Side-chain swaps in an antibody Fv modelled against a CinA C-terminal domain-containing protein

The target was a CinA C-terminal domain-containing protein from Bacteria candidate phyla.

Target sequence: MPEEVLRAHGAVSGQCAEAMVRGVCRLGGSACGLAVTGIAGPDGGTPTKPVGTVWVGVAVNSQAAAHHFLFDGDRAAVKWQSAQAALDLLRRALLASR

Starting Fv, numbered sequentially along each chain: VH: QVQLQQSRAELARPGASVKMSCKASGYESTFGMTQWVKQRPGQALEWIGYIYAGFGTKKNNQKFKDKATLTADKSSSTAYMQLSSLTSDDSAVYYCARKEGNSYYWGQGTTLTVSS VL: DIVLTQSPAILSVTPGDSVSLSCRASQSIDDLLHWYQQRSHESPRLLITYATKLESGIPSRFSGNGSGTDFTLNINSVETEDFGMYFCQQVYGLTLTFGGGTKLEIK

Backbone model:
Amino acid sequence: MPEEVLRAHGAVSGQCAEAMVRGVCRLGGSACGLAVTGIAGPDGGTPTKPVGTVWVGVAVNSQAAAHHFLFDGDRAAVKWQSAQAALDLLRRALLASR
Amino acid sequence: QVQLQQSRAELARPGASVKMSCKASGYESTFGMTQWVKQRPGQALEWIGYIYAGFGTKKNNQKFKDKATLTADKSSSTAYMQLSSLTSDDSAVYYCARKEGNSYYWGQGTTLTVSS
Amino acid sequence: DIVLTQSPAILSVTPGDSVSLSCRASQSIDDLLHWYQQRSHESPRLLITYATKLESGIPSRFSGNGSGTDFTLNINSVETEDFGMYFCQQVYGLTLTFGGGTKLEIK
């Protein structure tokens, strides 16, 4: 994770999610990857980011993007919604790359 | 790339209910979010609420909790808003806007006129 | 609710002028702010997402900056089609509130 991205934008940001997914693809040597960063549950919230704010990074063939979601519910519900959204985004990105 | 078509203008009497629609076409995703917005003539945009049809979740502005009911039909890619117990204050243009990815696509608006 | 205060309420300019429109949030909202244009009798049109990202199809004379509580929409060399209302919207909190708007009008 680039230190300047964390310093400038924090861990829950589009910039962070994008950097994370690029790193996963590079370290894993894969053509695709996912990364999710967000506040999970009531105890995971920070003073500046409410519970349910999620950024999902998706990368396919060197093309990375981050997508923002506003999920409602407790920590488990937010994690479930995040997983569903991330897999759907990857699926759609893979289909578009054919 | 997503297009939204809203239902036609409505004329209603006080105390009645109306149900408006917002049909998405094009490349709408399962987890797109539809929000609803009210605008009275010459006034600011007022957020009513949103619905994530794919998750079955929704959130209302507390101001509209007892006024607006948001629903959706995933199979037809259509979101709905029902306004109940209508008064003249409900006369406005109502927009839907759909978040796909990080962008928003707006419908053309549905005008509601409430008169005795 | 998070309050967005837009200023000025009305901005009268001549085509060719460069202007800045302000949106101030009642608390930090990071970069989770969008800008819209609304011409008379039209739907809102998305200009800028996440404070700084220019939407596809929007002329490059529009730009946005800011984070936290203070945000600015810039229009470099106003054109006649730019007159109308401008709104900011935050997507940080639980209620996705709009600002009161700035009317950009011809002087």

Every structure and effect reported here came from computational prediction, and none was measured.

Round 1. The swaps were F to Y at heavy-chain position 31 and F to M at heavy-chain position 55. In the starting design, the first reference, F31 (CDR-H1) lay against the target helix at Q84, A85 and D88, and F55 (CDR-H2) met target F71 and Q81. Under these swaps, predicted affinity fell sharply, and both were discarded. The variant could not be placed reliably on the target. Flexible methionine may have been a poor substitute for a flat ring, but the two effects could not be separated.

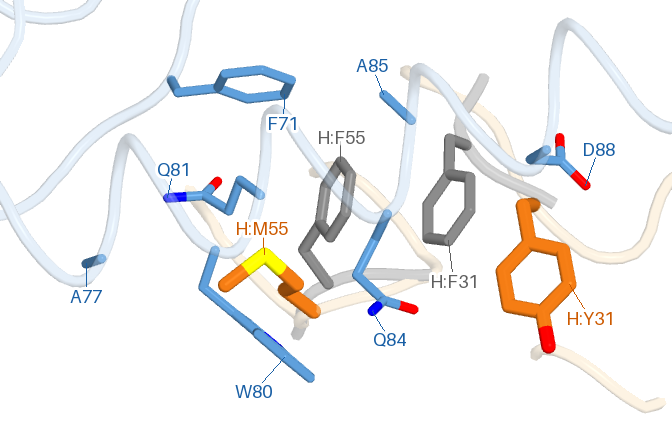
Heavy-chain F31Y and F55M overlaid on the reference pose near target F71, Q81, Q84, A85 and D88, with old side chains gray, new ones orange and target residues blue. Here and below, any dashes link polar atoms that lie close in one sampled model; a bond that most other predictions lack is treated as absent in the text.

Round 2. The swaps were Y to R at heavy-chain position 52 and Y to V at light-chain position 92. Y52 (CDR-H2) had touched target L70 and hydrogen-bonded to its backbone, while Y92 (CDR-L3) had covered the target loop from T48 to P50, bonding to its backbone. The pair tightened the predicted grip, and this variant became the reference. R52 kept the L70 bond and leaned on target F71, whereas V92 retained only T48. Heavy-chain Y50 gained a hydrogen bond to target D72. Arginine can donate hydrogen bonds while resting against an aromatic ring, which may have suited this strand, although neither swap was tested alone.

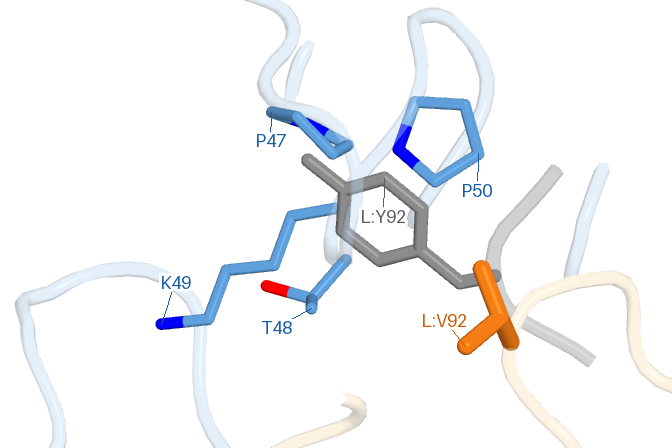
Light-chain Y92V beside target P47, T48, K49 and P50.

Round 3. The swaps were F to Y at heavy-chain position 31 and T to S at heavy-chain position 57. F31 had rested on target Q84 and D88, and T57 (CDR-H2) had hydrogen-bonded to target D72. The prediction flagged little change in affinity, and the reference stood. Y31 contacted target F69, A85, D88 and L89 and bonded to R92, while S57 kept the D72 bond. Both swaps were conservative, preserving a ring and a hydroxyl respectively. The apparent tolerance of Y31 pointed tentatively to methionine as the problem in round 1.

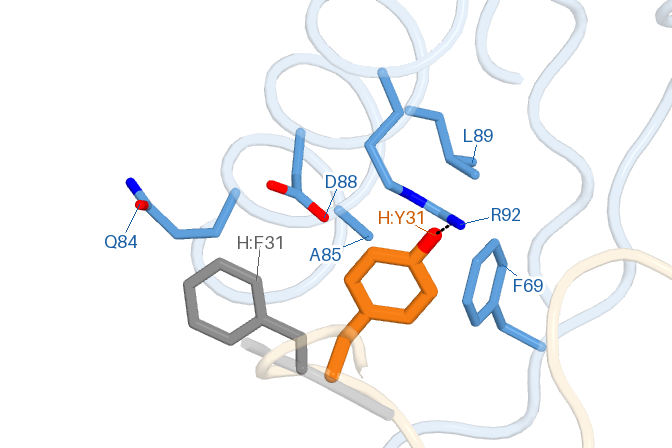
Heavy-chain F31Y among target F69, Q84, A85, D88, L89 and R92.

Round 4. The swaps were T to S at heavy-chain position 57 and G to I at light-chain position 93. T57 had bonded to target D72, and G93 (CDR-L3) had only grazed target L70. Predicted binding was impaired, so neither was kept. This time S57 made no consistent contact, and I93 merely brushed target P50 and L70. Losing the D72 bond may have mattered, but serine had held it in round 3, so the cause remained uncertain.

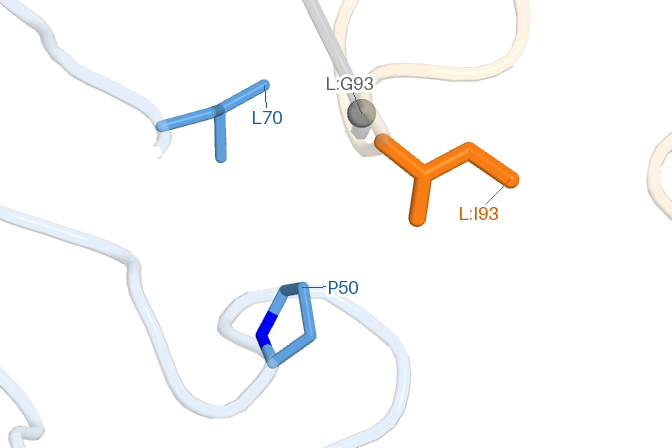
Light-chain G93I near target P50 and L70.

Round 5. The swaps were R to F at heavy-chain position 52 and N to S at heavy-chain position 102. R52 had engaged target F71 and the L70 backbone, and N102 (CDR-H3) had bonded to the backbone of target A66 and H68. The computed effect on binding was strongly detrimental, and the variant was dropped. No dependable model of the complex emerged. Phenylalanine has no side-chain hydrogen-bond donor and serine is shorter than asparagine, so either could have weakened the hold on the target strand.

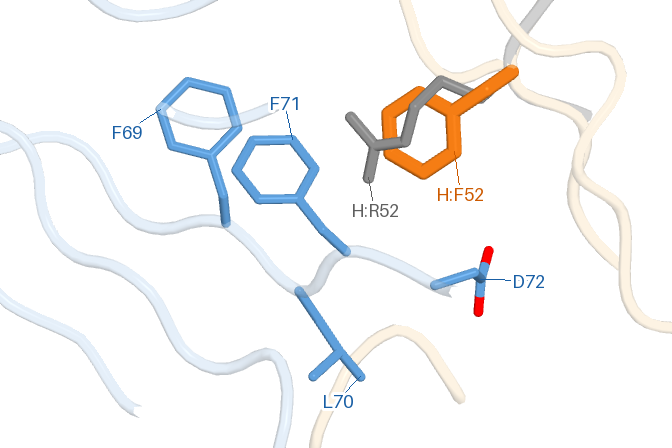
Heavy-chain R52F overlaid on the reference pose beside target F69, L70, F71 and D72.

Round 6. The swaps were R to S at heavy-chain position 52 and L to P at light-chain position 32. R52 had bridged target L70 and F71, and L32 (CDR-L1) had touched target T48. With these swaps, predicted binding weakened greatly, leaving the reference unchanged. The binding position was again unresolved. Serine was probably too short to reach the strand, and proline may also have distorted the light-chain loop.

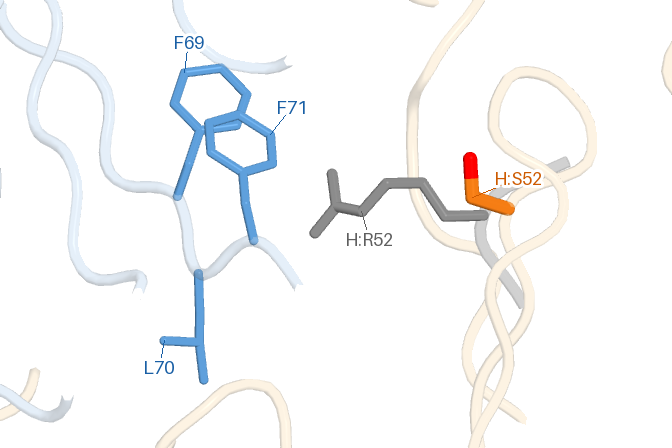
Heavy-chain R52S overlaid on the reference pose near target F69, L70 and F71.

Round 7. The heavy-chain swaps were Y to R at position 27, F to Y at position 31 and G to S at position 101, together with G to I at light-chain position 93. Y27 (CDR-H1) had bonded to target R92 through its own backbone, and F31 had met target Q84 and D88. G101 (CDR-H3) and G93 had only skimmed target H67 and L70, respectively. Under this set, predicted affinity rose, and all four swaps entered the reference.

S101 hydrogen-bonded to target H67, Y31 spread across F69, A85, D88 and L89, and heavy-chain T30 gained bonds to D88. R27 kept the backbone bond, though it brought a positive charge close to R92, and I93 remained peripheral. The added polar contacts were a plausible source of the gain, but no single swap could be credited.

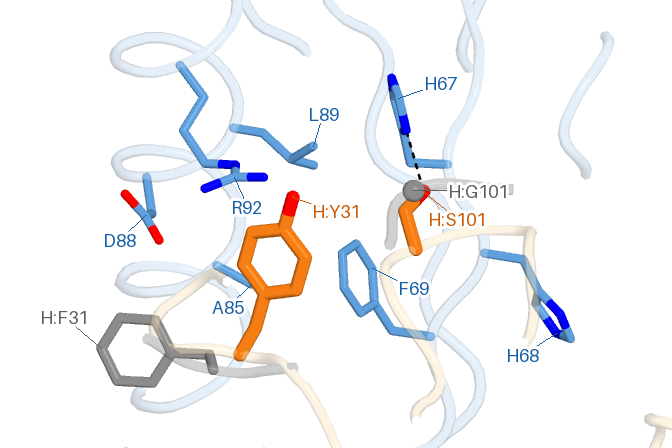
Heavy-chain F31Y and G101S with target H67, H68, F69, A85, D88, L89 and R92.

Round 8. The heavy-chain swaps were S to E at position 29 and N to L at position 102, and the light-chain swaps were D to S at position 31 and L to F at position 32. S29 (CDR-H1) had rested against target R92, and N102 had bonded to the backbone of target A66 and H68. In CDR-L1, D31 had no lasting contact and L32 lightly touched target T48 and H68. These changes loosened the modelled grip considerably and were discarded.

L102 met target W55 but could not replace the asparagine's bonds. E29 bonded to target H67, F32 touched T48, and S31 stayed unengaged. Heavy-chain R27 and T30 lost their backbone bonds to the target helix. The loss probably reflected weaker strand anchoring, a displaced CDR-H1, or both.

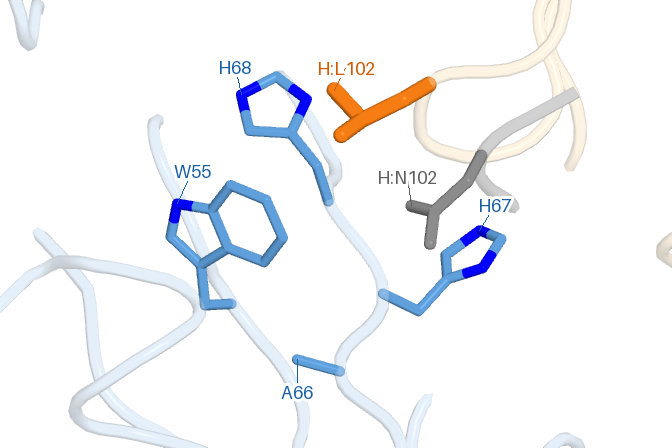
Heavy-chain N102L beside target W55, A66, H67 and H68.

Round 9. The swaps were Y to H at light-chain position 50 and V to H at light-chain position 91. Y50 (CDR-L2) had lain against target W55 and H68, hydrogen-bonding to the latter, while V91 (CDR-L3) had made only glancing contact with target H68 and L70. The prediction flagged an affinity gain, and both histidines joined the reference. H50 kept W55 but gave up H68, and H91 settled against L70. Light-chain L32 also reached target W55, and light-chain Q27 bonded to the backbone of target P47. A smaller ring at 50 and a larger side chain at 91 may together have fitted the strand surface more closely.

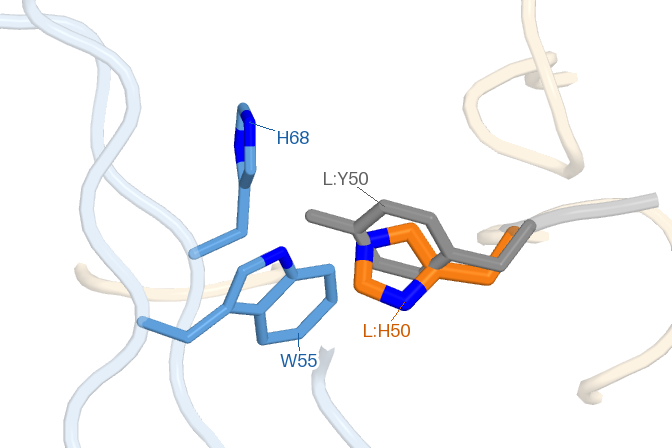
Light-chain Y50H next to target W55 and H68.

Round 10. The swaps were Y to R at heavy-chain position 31 and T to F at heavy-chain position 57. Y31 had contacted target F69, A85, D88, L89 and R92, whereas T57 now only brushed target Q81. Predicted binding was severely impaired, and the reference was retained. The model found no trustworthy arrangement for the complex. Despite the nearby D88, arginine may have suited this partly hydrophobic patch less than either aromatic residue, and bulky F57 could also have interfered.

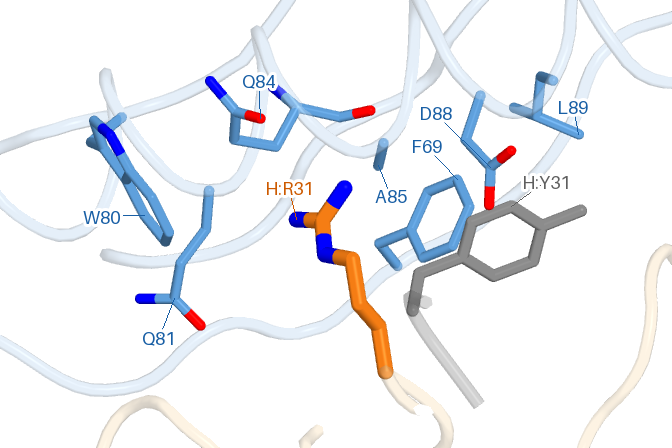
Heavy-chain Y31R overlaid on the reference pose near target F69, Q84, A85, D88 and L89.

Round 11. The swaps were R to K at heavy-chain position 52 and S to I at light-chain position 28. R52 had held target F71 and the L70 backbone, and S28 (CDR-L1) had grazed target T48. The effect on predicted binding was highly detrimental, so neither was adopted. K52 kept the L70 bond and formed a salt bridge with target D72, but lost F71, while I28 pressed against T48. The new contacts did not explain so large a drop. Arginine's flat guanidinium group may have mattered beyond its charge, although I28 could not be excluded as the cause.

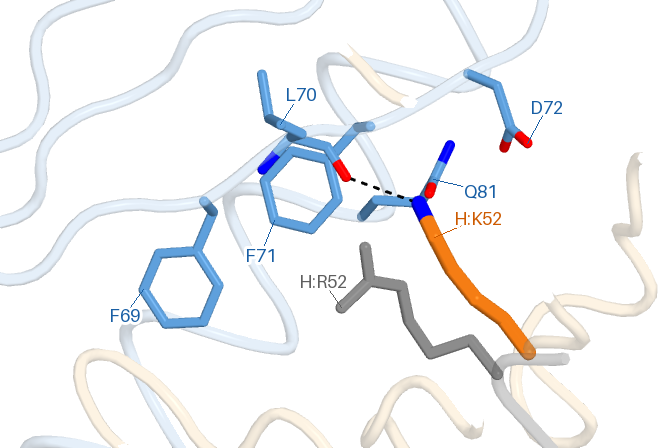
Heavy-chain R52K among target F69, L70, F71, D72 and Q81.

Round 12. The swaps were S to V at heavy-chain position 101 and D to E at light-chain position 30. S101 had hydrogen-bonded to target H67, and D30 (CDR-L1) had lightly touched target T48 and K49. With this pair, computed binding weakened, and the reference stood. V101 still touched H67 but had no hydroxyl to bond with it. Heavy-chain N102 lost its bond to target A66, and heavy-chain Y50 lost target D72. E30 formed a salt bridge with K49, which apparently did not offset these losses.

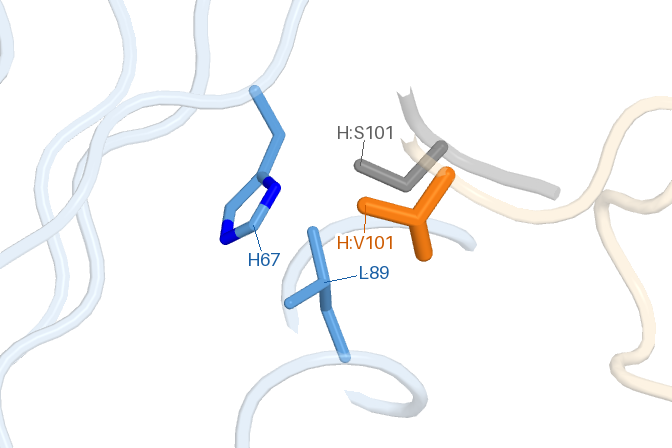
Heavy-chain S101V near target H67 and L89.

Round 13. The swaps were F to L at heavy-chain position 55 and S to T at heavy-chain position 101. F55 had nestled among target F71, W80, Q81, Q84 and A85, and S101 had bonded to target H67. Under these swaps, predicted affinity went down, and both were rejected. L55 no longer reached F71 or A85, and heavy-chain Y50 again lost target D72. T101 touched H67 without bonding to it, despite its hydroxyl. Leucine may have underfilled its site, and the valine and threonine results together suggested that branching at 101 was unhelpful.

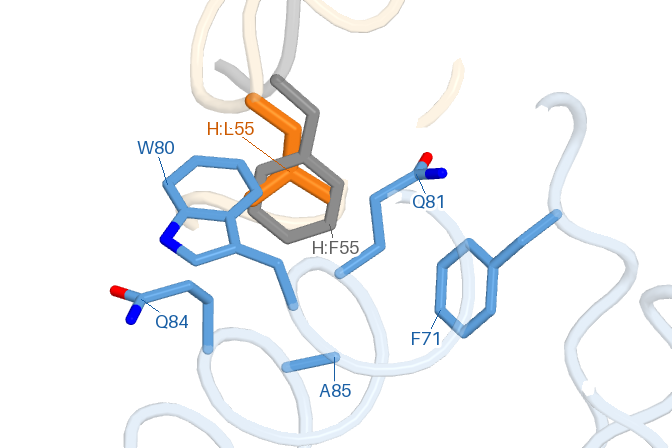
Heavy-chain F55L among target F71, W80, Q81, Q84 and A85.

Round 14. The swaps were K to G at heavy-chain position 59 and E to P at heavy-chain position 100. K59 (CDR-H2) and E100 (CDR-H3) had made only marginal contact with target D72 and R92, respectively. The pair greatly loosened the predicted grip and was not kept. No reliable complex was obtained, and such slight contacts did not account for the drop. Proline may have bent CDR-H3 away from the strand, or the removal of charges complementary to the target may have mattered.

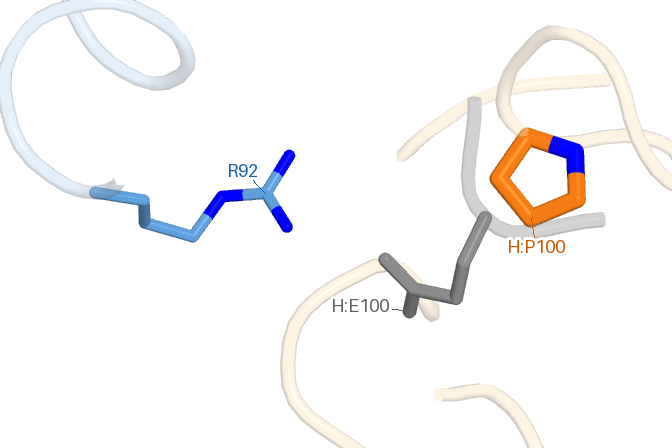
Heavy-chain E100P near target R92.

Round 15. The swaps were Y to R at heavy-chain position 50 and R to P at heavy-chain position 52. Y50 (CDR-H2) had hydrogen-bonded to target D72, and R52 had engaged target L70 and F71. The prediction flagged a large affinity loss, so the reference remained. R50 hardly reached D72 despite its opposite charge, P52 had no stable contact, and heavy-chain F55 lost F71. Much of CDR-H2's hold on the end of the strand had gone, which probably explained the result.

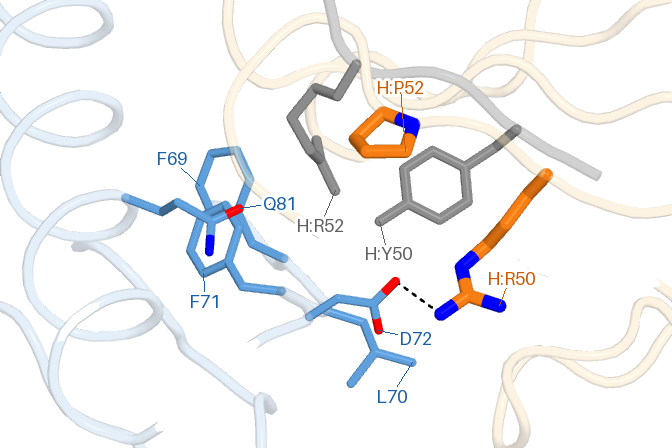
Heavy-chain Y50R and R52P beside target F69, L70, F71, D72 and Q81.

Round 16. The swaps were F to W at heavy-chain position 55 and K to H at heavy-chain position 59. F55 had sat between target F71 and the helix from W80 to A85, and K59 had just reached target D72. Predicted binding was impaired, and neither swap was retained. W55 in the heavy chain touched the same residues as F55, H59 stayed marginal, and heavy-chain Y50 fitted less closely against D72. The contacts explained little, although the larger ring or the reduced positive charge could have contributed.

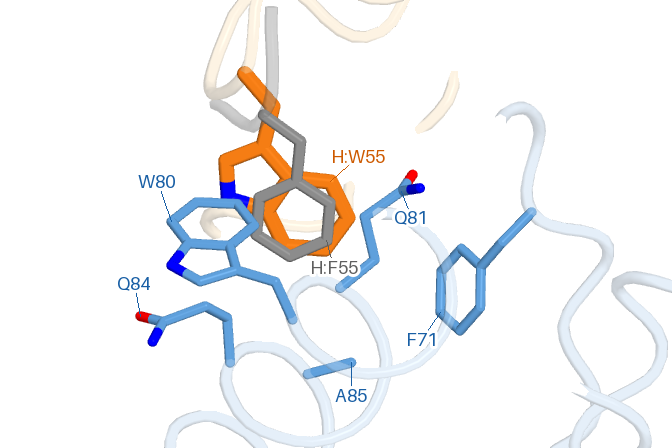
Heavy-chain F55W among target F71, W80, Q81, Q84 and A85.

The best design was the reference established in round 9, which had a confidently modelled interface and was predicted to bind far better than the starting Fv. It carried heavy-chain Y27R, F31Y, Y52R and G101S, and light-chain Y50H, V91H, Y92V and G93I.

Final Fv: VH: QVQLQQSRAELARPGASVKMSCKASGRESTYGMTQWVKQRPGQALEWIGYIRAGFGTKKNNQKFKDKATLTADKSSSTAYMQLSSLTSDDSAVYYCARKESNSYYWGQGTTLTVSS VL: DIVLTQSPAILSVTPGDSVSLSCRASQSIDDLLHWYQQRSHESPRLLITHATKLESGIPSRFSGNGSGTDFTLNINSVETEDFGMYFCQQHVILTLTFGGGTKLEIK

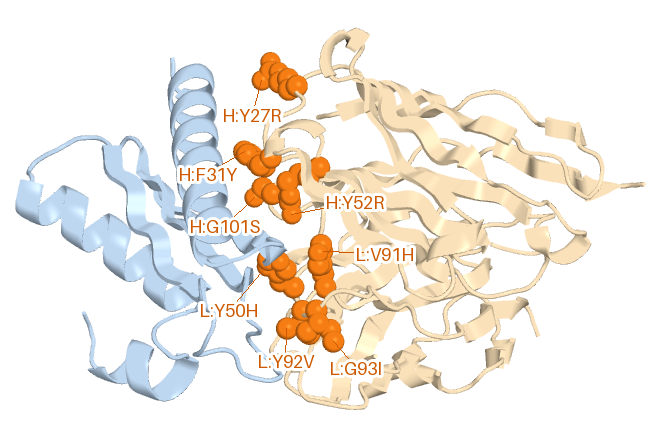
The whole final complex, with the target pale blue, the binder pale orange and the side chains that differ from the start as orange spheres.

The predictions favored a binder that hydrogen-bonded along the target strand from A66 to D72 and set aromatic rings against the adjacent helix. On the heavy chain, this meant K99 and N102 bonding to the strand backbone, a small, unbranched S101 bonding to H67, R52 spanning L70 and F71, and Y50 bonding to D72. Phenylalanine was preferred at heavy-chain 55, between target F71 and W80, as was an aromatic residue at heavy-chain 31, near target F69 and L89. Heavy-chain T30 supplied polar contacts to target D88. On the light chain, the favored combination placed histidines at 50 and 91 against target W55 and L70, with V92 and I93 beside the T48 to P50 loop.

The predictions disfavored variants that replaced heavy-chain R52, F55 or N102, put a branched residue at heavy-chain 101 or arginine at heavy-chain 31, or introduced proline into these binding loops. New salt bridges to target D72 or K49 did not rescue variants that lost contacts along the strand. Because every round combined swaps, these preferences remained inferences about the individual positions.